Tuning an antibody against a bacterial SH3 domain protein

The target is an SH3 domain-containing protein from Lactococcus petauri, possibly just one domain of it. The binder is an antibody Fv, with paired heavy and light variable domains.

Target sequence: ILRIPDASTPSPSGQGAGTYKVTASTLNVRDYPSTKKGKVVAAYSFGQSVNISEVITSEGMKWGTYTSYSGAKRYISMDYLKK

Starting design: VH: QVQLTESGPGLVAPSQSLSITCTVSGFSLTSGTVHWVRQPPGKGLEWLVVIDYNDDKKYNSALKSRLSISKDNSKSQVFLKMNSLQTDDTAMYYCAREGAETYWGQGTTLTVSS VL: DIELTQSPATLSVTPGDSVSLSCRASQSVDDFLHWYQQKSHESPRLLIKYANELQSGIPSRFSGSGSGTDFTLSINSVETEDFGMYFCQQLFNSPYTFGGGTKLEIK

Here is the predicted structure of the unmutated complex.
Amino acid sequence: ILRIPDASTPSPSGQGAGTYKVTASTLNVRDYPSTKKGKVVAAYSFGQSVNISEVITSEGMKWGTYTSYSGAKRYISMDYLKK
Amino acid sequence: QVQLTESGPGLVAPSQSLSITCTVSGFSLTSGTVHWVRQPPGKGLEWLVVIDYNDDKKYNSALKSRLSISKDNSKSQVFLKMNSLQTDDTAMYYCAREGAETYWGQGTTLTVSS
Amino acid sequence: DIELTQSPATLSVTPGDSVSLSCRASQSVDDFLHWYQQKSHESPRLLIKYANELQSGIPSRFSGSGSGTDFTLSINSVETEDFGMYFCQQLFNSPYTFGGGTKLEIK
Repeated sequence: ILRIPDASTPSPSGQGAGTYKVTASTLNVRDYPSTKKGKVVAAYSFGQSVNISEVITSEGMKWGTYTSYSGAKRYISMDYLKK
Repeated sequence: QVQLTESGPGLVAPSQSLSITCTVSGFSLTSGTVHWVRQPPGKGLEWLVVIDYNDDKKYNSALKSRLSISKDNSKSQVFLKMNSLQTDDTAMYYCAREGAETYWGQGTTLTVSS
Repeated sequence: DIELTQSPATLSVTPGDSVSLSCRASQSVDDFLHWYQQKSHESPRLLIKYANELQSGIPSRFSGSGSGTDFTLSINSVETEDFGMYFCQQLFNSPYTFGGGTKLEIK
């Protein structure tokens, strides 16, 4: 699993948008908002910042979404993010 | 509604092993992180161990040689084991969920006495 | 290990007084510090997360401040339900240690 996160796009505009700090030792980034169906494609480390464009609910969990520099949609659990 | 409930043996003899179960509901252990904390009678809180959503573990270094933690995601259970119990291991044992909201179980008492 | 020193050990007050409780860390924990209340025979209750974020459902008379090594929990106009033990915990680096507590008691 990559420890270097995709760079997130700036200036988020959706519900729950903003810059957040990672509170987990390793916080997985997935290609789909599900711990069962989503593949881990990157990870953030404790204390790193991530720009979230929108917060959605999927499978009873809140997921922050963002678009990577490559244009891919990314999903990250809001349980391990703080402002 | 998130809930955590600890269950354990209550009374154990010195030198034996402790096994305590934390049963959770309202969240999945594939996305939730669970800590164990104890509190001796009339004393403060002592952090013991965590198992995160990725199955990564961190231990209180003073107790690491005696502690183990595991979980069964399908049963929504987290298991704490502690070997070589002594009377000063007598305490209330709590499990707690880490996340955007923090939840604690009600605790289970362990008494270590001959 | 990061040591958290809480002071005073005991704070005796009359309802309506405003008080401040101190938690000092042996090294920086940035803002990764939580405050808990614990009443007799109960589990700890989270009051403040990440130094200054009021937990949902906690009365606004509670507030937190500080970063790095010096942290303060403030209670504006103490109510009778506020008497009990108060603990800080750092979440910066394992082991995720607690302070020794401050007992808030009626004068």

The site combines strand residues (K21, T26, L27, N28, R30, M61) with loop residues (T23, A24, S25, T35, K36, F46, D79, Y80, K82). Binder residues carry H: or L: for heavy or light, and target residues have no prefix. Numbering runs sequentially along each chain.

All structures and binding outcomes here are computed, not measured. Each candidate is built from and compared with the reference, the best design so far.

1. Q: H:Y53 hydrogen-bonds to the backbone of T26 and N28 and rests against L27, N28 and Y80, while H:R97 forms a salt bridge with D79. Could H:Y53F + H:R97K weaken the interaction? A: Yes, it is predicted to, so the reference stays. Phenylalanine keeps L27 and Y80 but lacks the hydroxyl for those hydrogen bonds, and the shorter lysine hardly reaches D79. Either loss could be responsible.

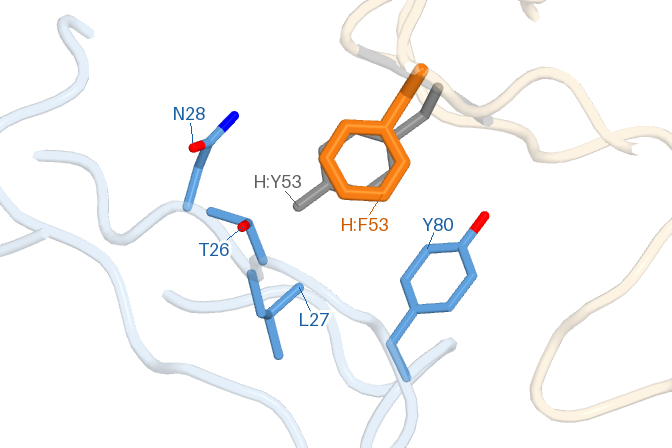
H:Y53F beside T26, L27, N28 and Y80, with the old side chain gray, the new one orange and target residues blue. These views use one predicted model apiece and draw its polar contacts as dashes; a bond that most other predictions lack is treated as absent in the text.

2. Q: H:G32 only grazes Y80, and H:A100 shares a backbone hydrogen bond with D79. Could H:G32A + H:A100V give a tighter hold? A: No, the modelled hold is looser. Alanine adds little, valine reaches M78, and H:E98 settles against Y80. However, the salt bridges from H:R97 to D79 and L:D31 to K21 disappear, perhaps because the added bulk nudges the interface.

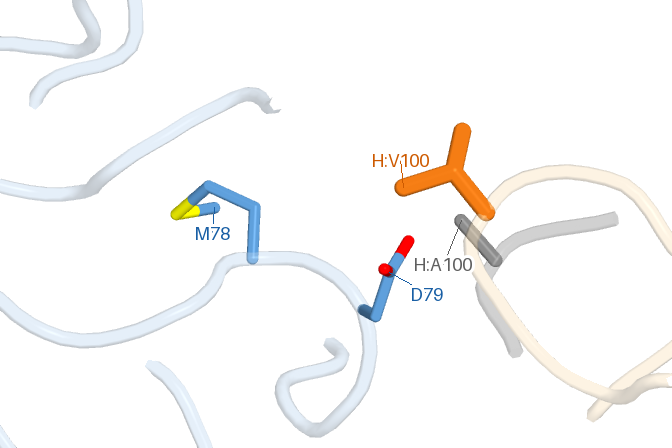
H:A100V with M78 and D79.

3. Q: H:E98 brushes T23 and Y80, L:D31 forms salt bridges with K21 and K82, and L:F32 lies against K21, T23, F46 and K82. Does H:E98V + L:D31Q + L:F32A send binding up, down or leave it flat? A: Far down, in the prediction. The binder can no longer be placed reliably. Removing both a charge and a well-connected ring from one patch is a plausible cause, though no substitution is isolated.

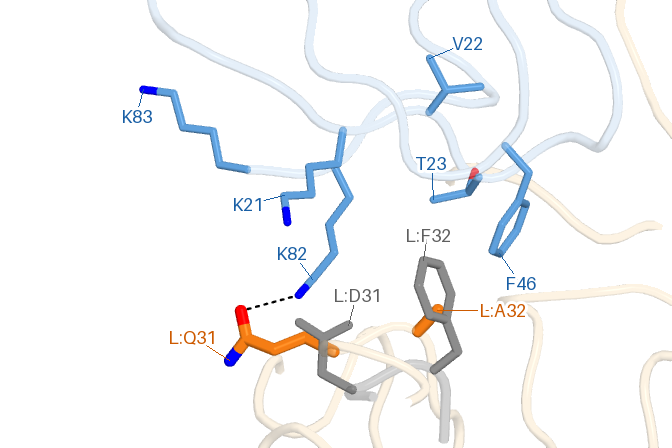
L:F32A and L:D31Q near K21, T23, F46 and K82.

4. Q: L:D31 pairs its negative charge with K21 and K82. Does L:D31N alone make the binder stick better? A: No, predicted binding is worse. Asparagine hydrogen-bonds to K82, and neighboring L:D30 takes over the salt bridge to K21. Since asparagine is nearly the same shape as aspartate, the missing charge is the likely cost.

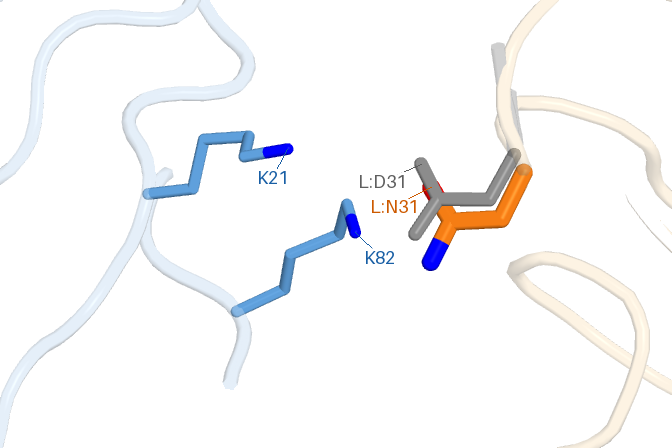
L:D31N with K21 and K82.

5. Q: H:N54 hydrogen-bonds to N28. Is the H:N54T version a better binder than the reference? A: Yes, it is predicted to be, and it becomes the reference. Threonine only skims T26 and N28, and H:T30 loses its hydrogen bond to T35. The contacts do not explain this gain.

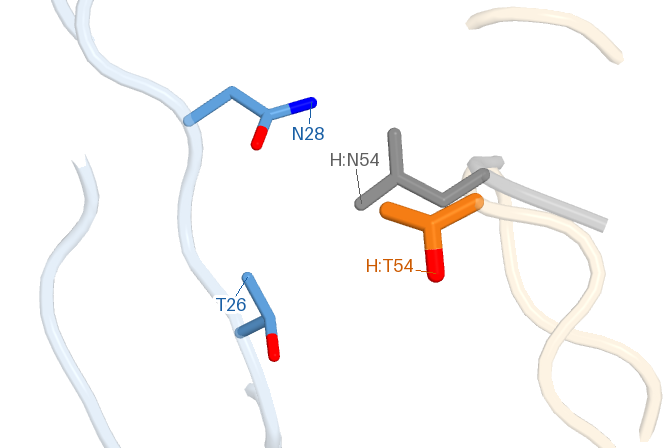
H:N54T with T26 and N28.

6. Q: H:S31 touches M61 and hydrogen-bonds to Y80 through its backbone. H:T33 lies against Y80, bonding through both backbone and side chain, while H:T54 makes little contact. Would H:S31G + H:T33I + H:T54N compromise the hold? A: Unlikely; the computed hold tightens, and this is the new reference.

Both backbone bonds to Y80 survive, and H:E98 adds another. The bonds from H:N54 to N28 and H:T30 to T35 return, while H:Y53 trades its N28 hydrogen bond for contact with T26. With position 54 back to its original residue, the advance over the start belongs to H:S31G and H:T33I jointly. Nonpolar isoleucine may suit the ring of Y80.

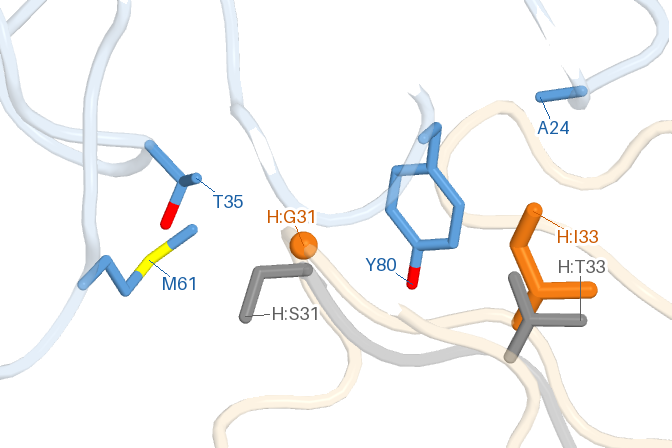
H:S31G and H:T33I with A24, T35, M61 and Y80.

7. Q: H:I33 leans on Y80, H:A100 bonds to D79 through its backbone, and L:F92 meets F46. Could H:I33S + H:A100L + L:F92L weaken the interaction? A: Yes, the predicted loss is large. Serine swaps nonpolar contact with Y80 for a hydrogen bond, H:L100 reaches K62 and M78, and L:L92 still meets F46. The binder shifts, and the backbone-to-backbone bond with D79 goes, as does the H:N54 bond to N28. As in candidate 2, bulk at position 100 may be unwelcome.

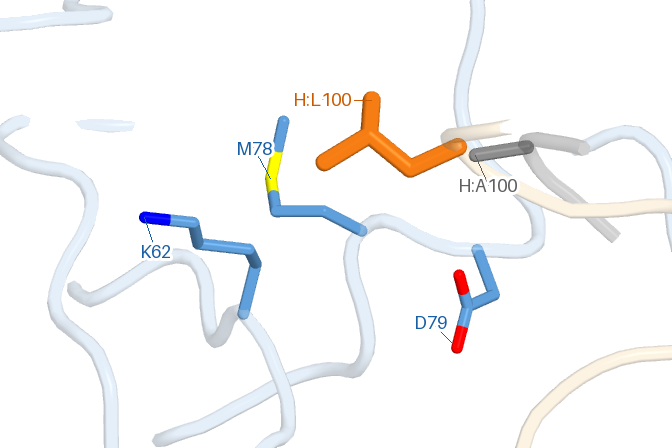
H:A100L with K62, M78 and D79.

8. Q: H:G31 offers only a backbone hydrogen bond to Y80. Could H:G31V give a tighter hold? A: No, a looser one is expected. Valine keeps that bond and adds contact with T35 and M61, but H:T30 loses its bond to T35. A branched side chain may crowd this spot, so more contact need not help.

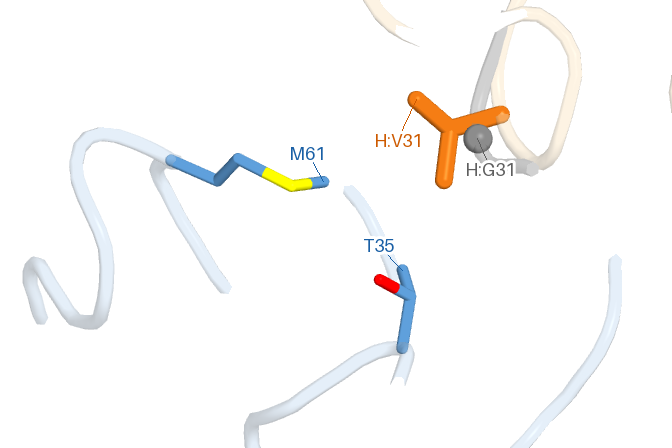
H:G31V with T35 and M61.

9. Q: L:Y50 sits against T23 and K82. Up, down or flat for L:Y50K? A: Predicted binding goes sharply down, and no dependable bound arrangement emerges. The substitution removes a flat aromatic surface and puts a positive charge near K82, and both probably hurt.

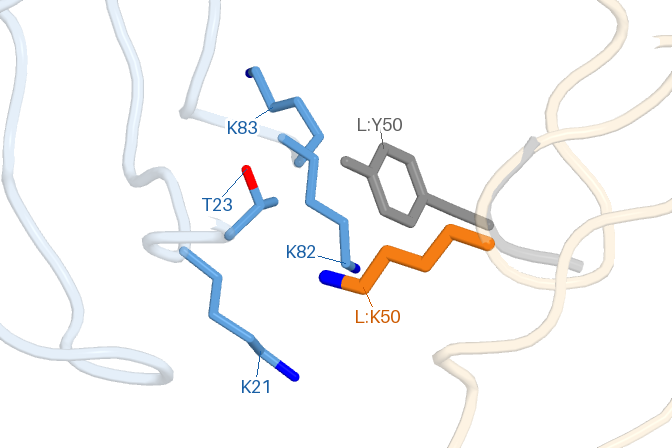
L:Y50K laid onto the earlier design's pose, near K21, T23, K82 and K83.

10. Q: H:D56 grazes T26, and L:F32 covers K21, T23, F46 and K82. Does H:D56Y + L:F32W make the binder stick better? A: No, modelled binding stays roughly level, and the reference is kept. Tyrosine gains S25, and tryptophan keeps the old partners except K21. Meanwhile H:K58 loses a hydrogen bond to S25 and L:F92 leaves F46, so gains and losses may cancel.

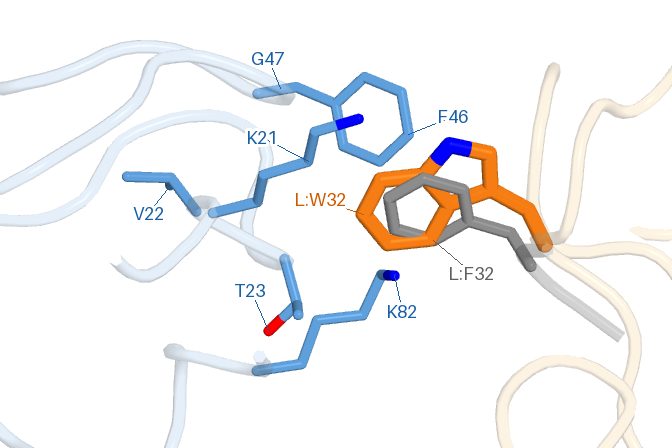
L:F32W with K21, T23, F46 and K82.

11. Q: H:I33 rests on Y80, while H:D56 and L:L91 lightly touch T26 and F46, respectively. Is H:I33V + H:D56S + L:L91Y a better binder? A: No, it is predicted to be much poorer. Valine keeps the Y80 contacts, serine has no lasting partner, and tyrosine just brushes T23 and F46. H:G31 loses its bond to Y80, but these modest changes hardly account for so large a drop.

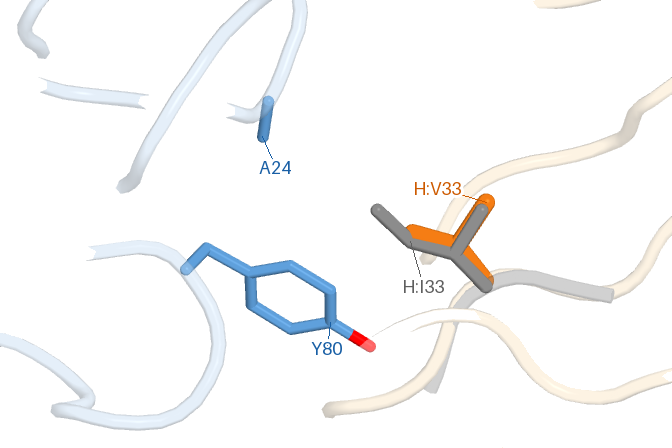
H:I33V with A24 and Y80.

12. Q: H:G99 skims D79 and Y80, L:F92 contacts F46, and L:Y96 grazes S25. Would H:G99L + L:F92Y + L:Y96F compromise the hold? A: Yes, severely, according to the prediction, which leaves the binder's placement uncertain. Leucine may not fit where glycine lets the loop approach the target, though the light-chain substitutions could contribute.

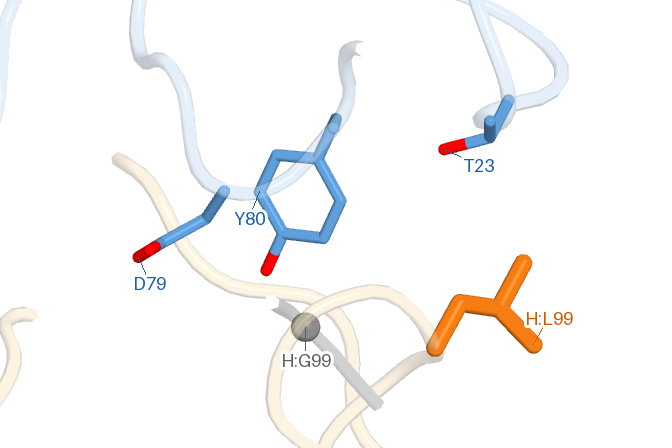
H:G99L with T23, D79 and Y80.

13. Q: H:G32 makes only faint contact with Y80, and L:S94 has no stable partner. Could H:G32F + L:S94T weaken the interaction? A: Unlikely; it is predicted to strengthen it, and both substitutions enter the reference.

Phenylalanine reaches M61 and D79, and H:E98 closes against Y80. The gain comes despite losing the H:R97 salt bridge and the hydrogen bonds from H:G31 to Y80 and H:K58 to S25. L:T94 still has no partner, so the ring is the likelier cause, filling space that alanine could not in candidate 2. Neither substitution is tested alone.

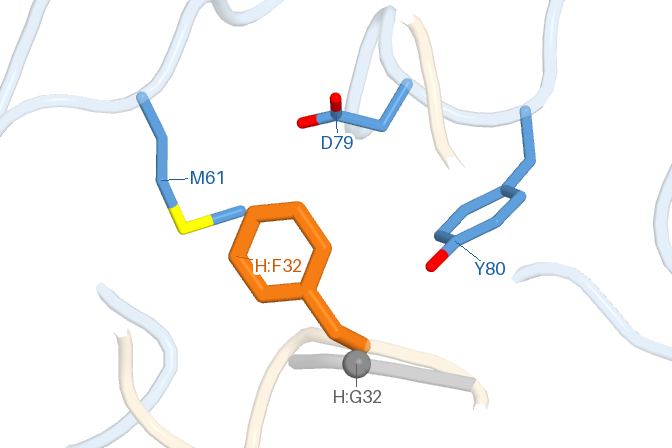
H:G32F with M61, D79 and Y80.

14. Q: H:G99 lies just beside D79 and Y80, while L:Y50 contacts T23 and K82 and now also hydrogen-bonds to T23. Could H:G99W + L:Y50W give a tighter hold? A: No, the computed hold is far looser. L:W50 keeps both neighbors but loses the hydrogen bond. H:W99 finds no lasting contact, and H:A100 loses its bonds to D79, suggesting that bulk at position 99 displaces the loop.

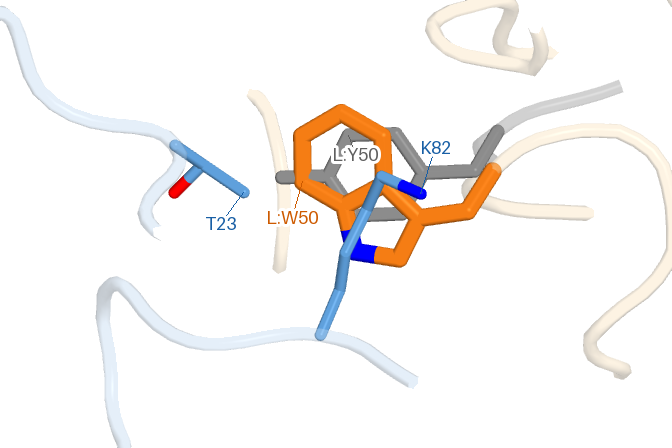
L:Y50W with T23 and K82.

15. Q: In this reference, L:D31 forms a salt bridge with K82 only. Up, down or flat for L:D31N in this setting? A: Down, by prediction. The salt bridge again becomes a neutral hydrogen bond. Seeing this in two backgrounds supports the idea that the charge itself matters.

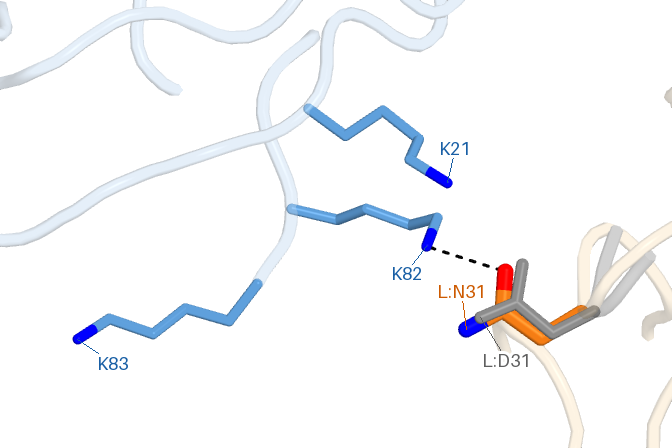
L:D31N with K21, K82 and K83.

16. Q: H:T30 hydrogen-bonds to T35, while H:Y53 bonds to the T26 backbone and spans T26, L27, N28 and Y80. Does H:T30Q + H:Y53N make the binder stick better? A: No, expected binding is worse. Glutamine lies against T35 and bonds to its backbone. Asparagine preserves the T26 bond but otherwise keeps only Y80, so the lost ring surface is the likely cost.

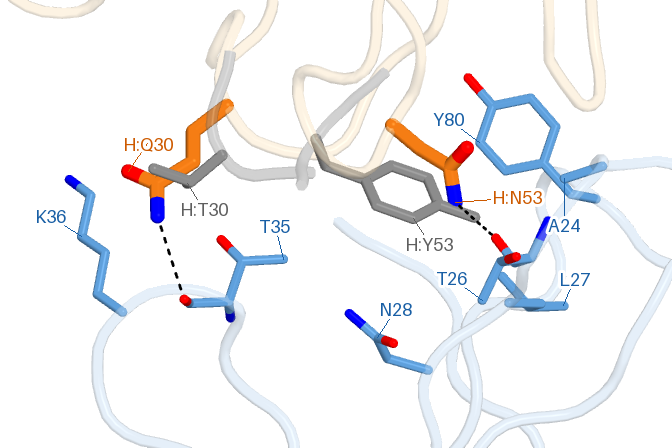
H:Y53N and H:T30Q with T26, L27, N28, T35 and Y80.

The best design is candidate 13, which differs from the start by H:S31G + H:G32F + H:T33I + L:S94T. It is predicted to bind far better than the start, and its interface is modelled with confidence.

Final design: VH: QVQLTESGPGLVAPSQSLSITCTVSGFSLTGFIVHWVRQPPGKGLEWLVVIDYNDDKKYNSALKSRLSISKDNSKSQVFLKMNSLQTDDTAMYYCAREGAETYWGQGTTLTVSS VL: DIELTQSPATLSVTPGDSVSLSCRASQSVDDFLHWYQQKSHESPRLLIKYANELQSGIPSRFSGSGSGTDFTLSINSVETEDFGMYFCQQLFNTPYTFGGGTKLEIK

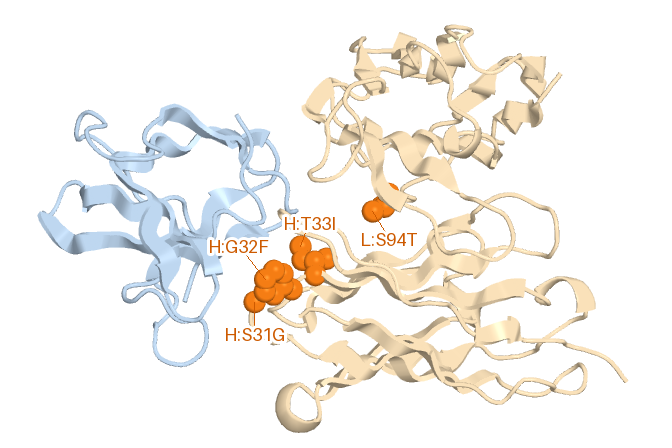
The final complex, with the target pale blue, the binder pale orange and side chains that differ from the start as orange spheres.

So what does this target want? Around M61, D79 and Y80, the predictions favor nonpolar side chains, H:F32 and H:I33, supported by backbone hydrogen bonds from H:I33, H:E98 and H:A100. Along T26 to N28 they favor H:Y53, which supplies both a ring and a hydroxyl. H:T30 and H:N54 add polar contacts, though the latter appears dispensable.

On the light chain, the predictions favor a negative charge at L:D31 facing K82, with the aromatic L:F32, L:Y50 and L:F92 covering the patch formed by K21, T23, F46 and K82.

They argue against neutralizing L:D31, putting lysine in place of L:Y50 or putting valine in place of H:G31. Keeping H:G99 and H:A100 small also looks prudent, although that evidence comes only from combined substitutions.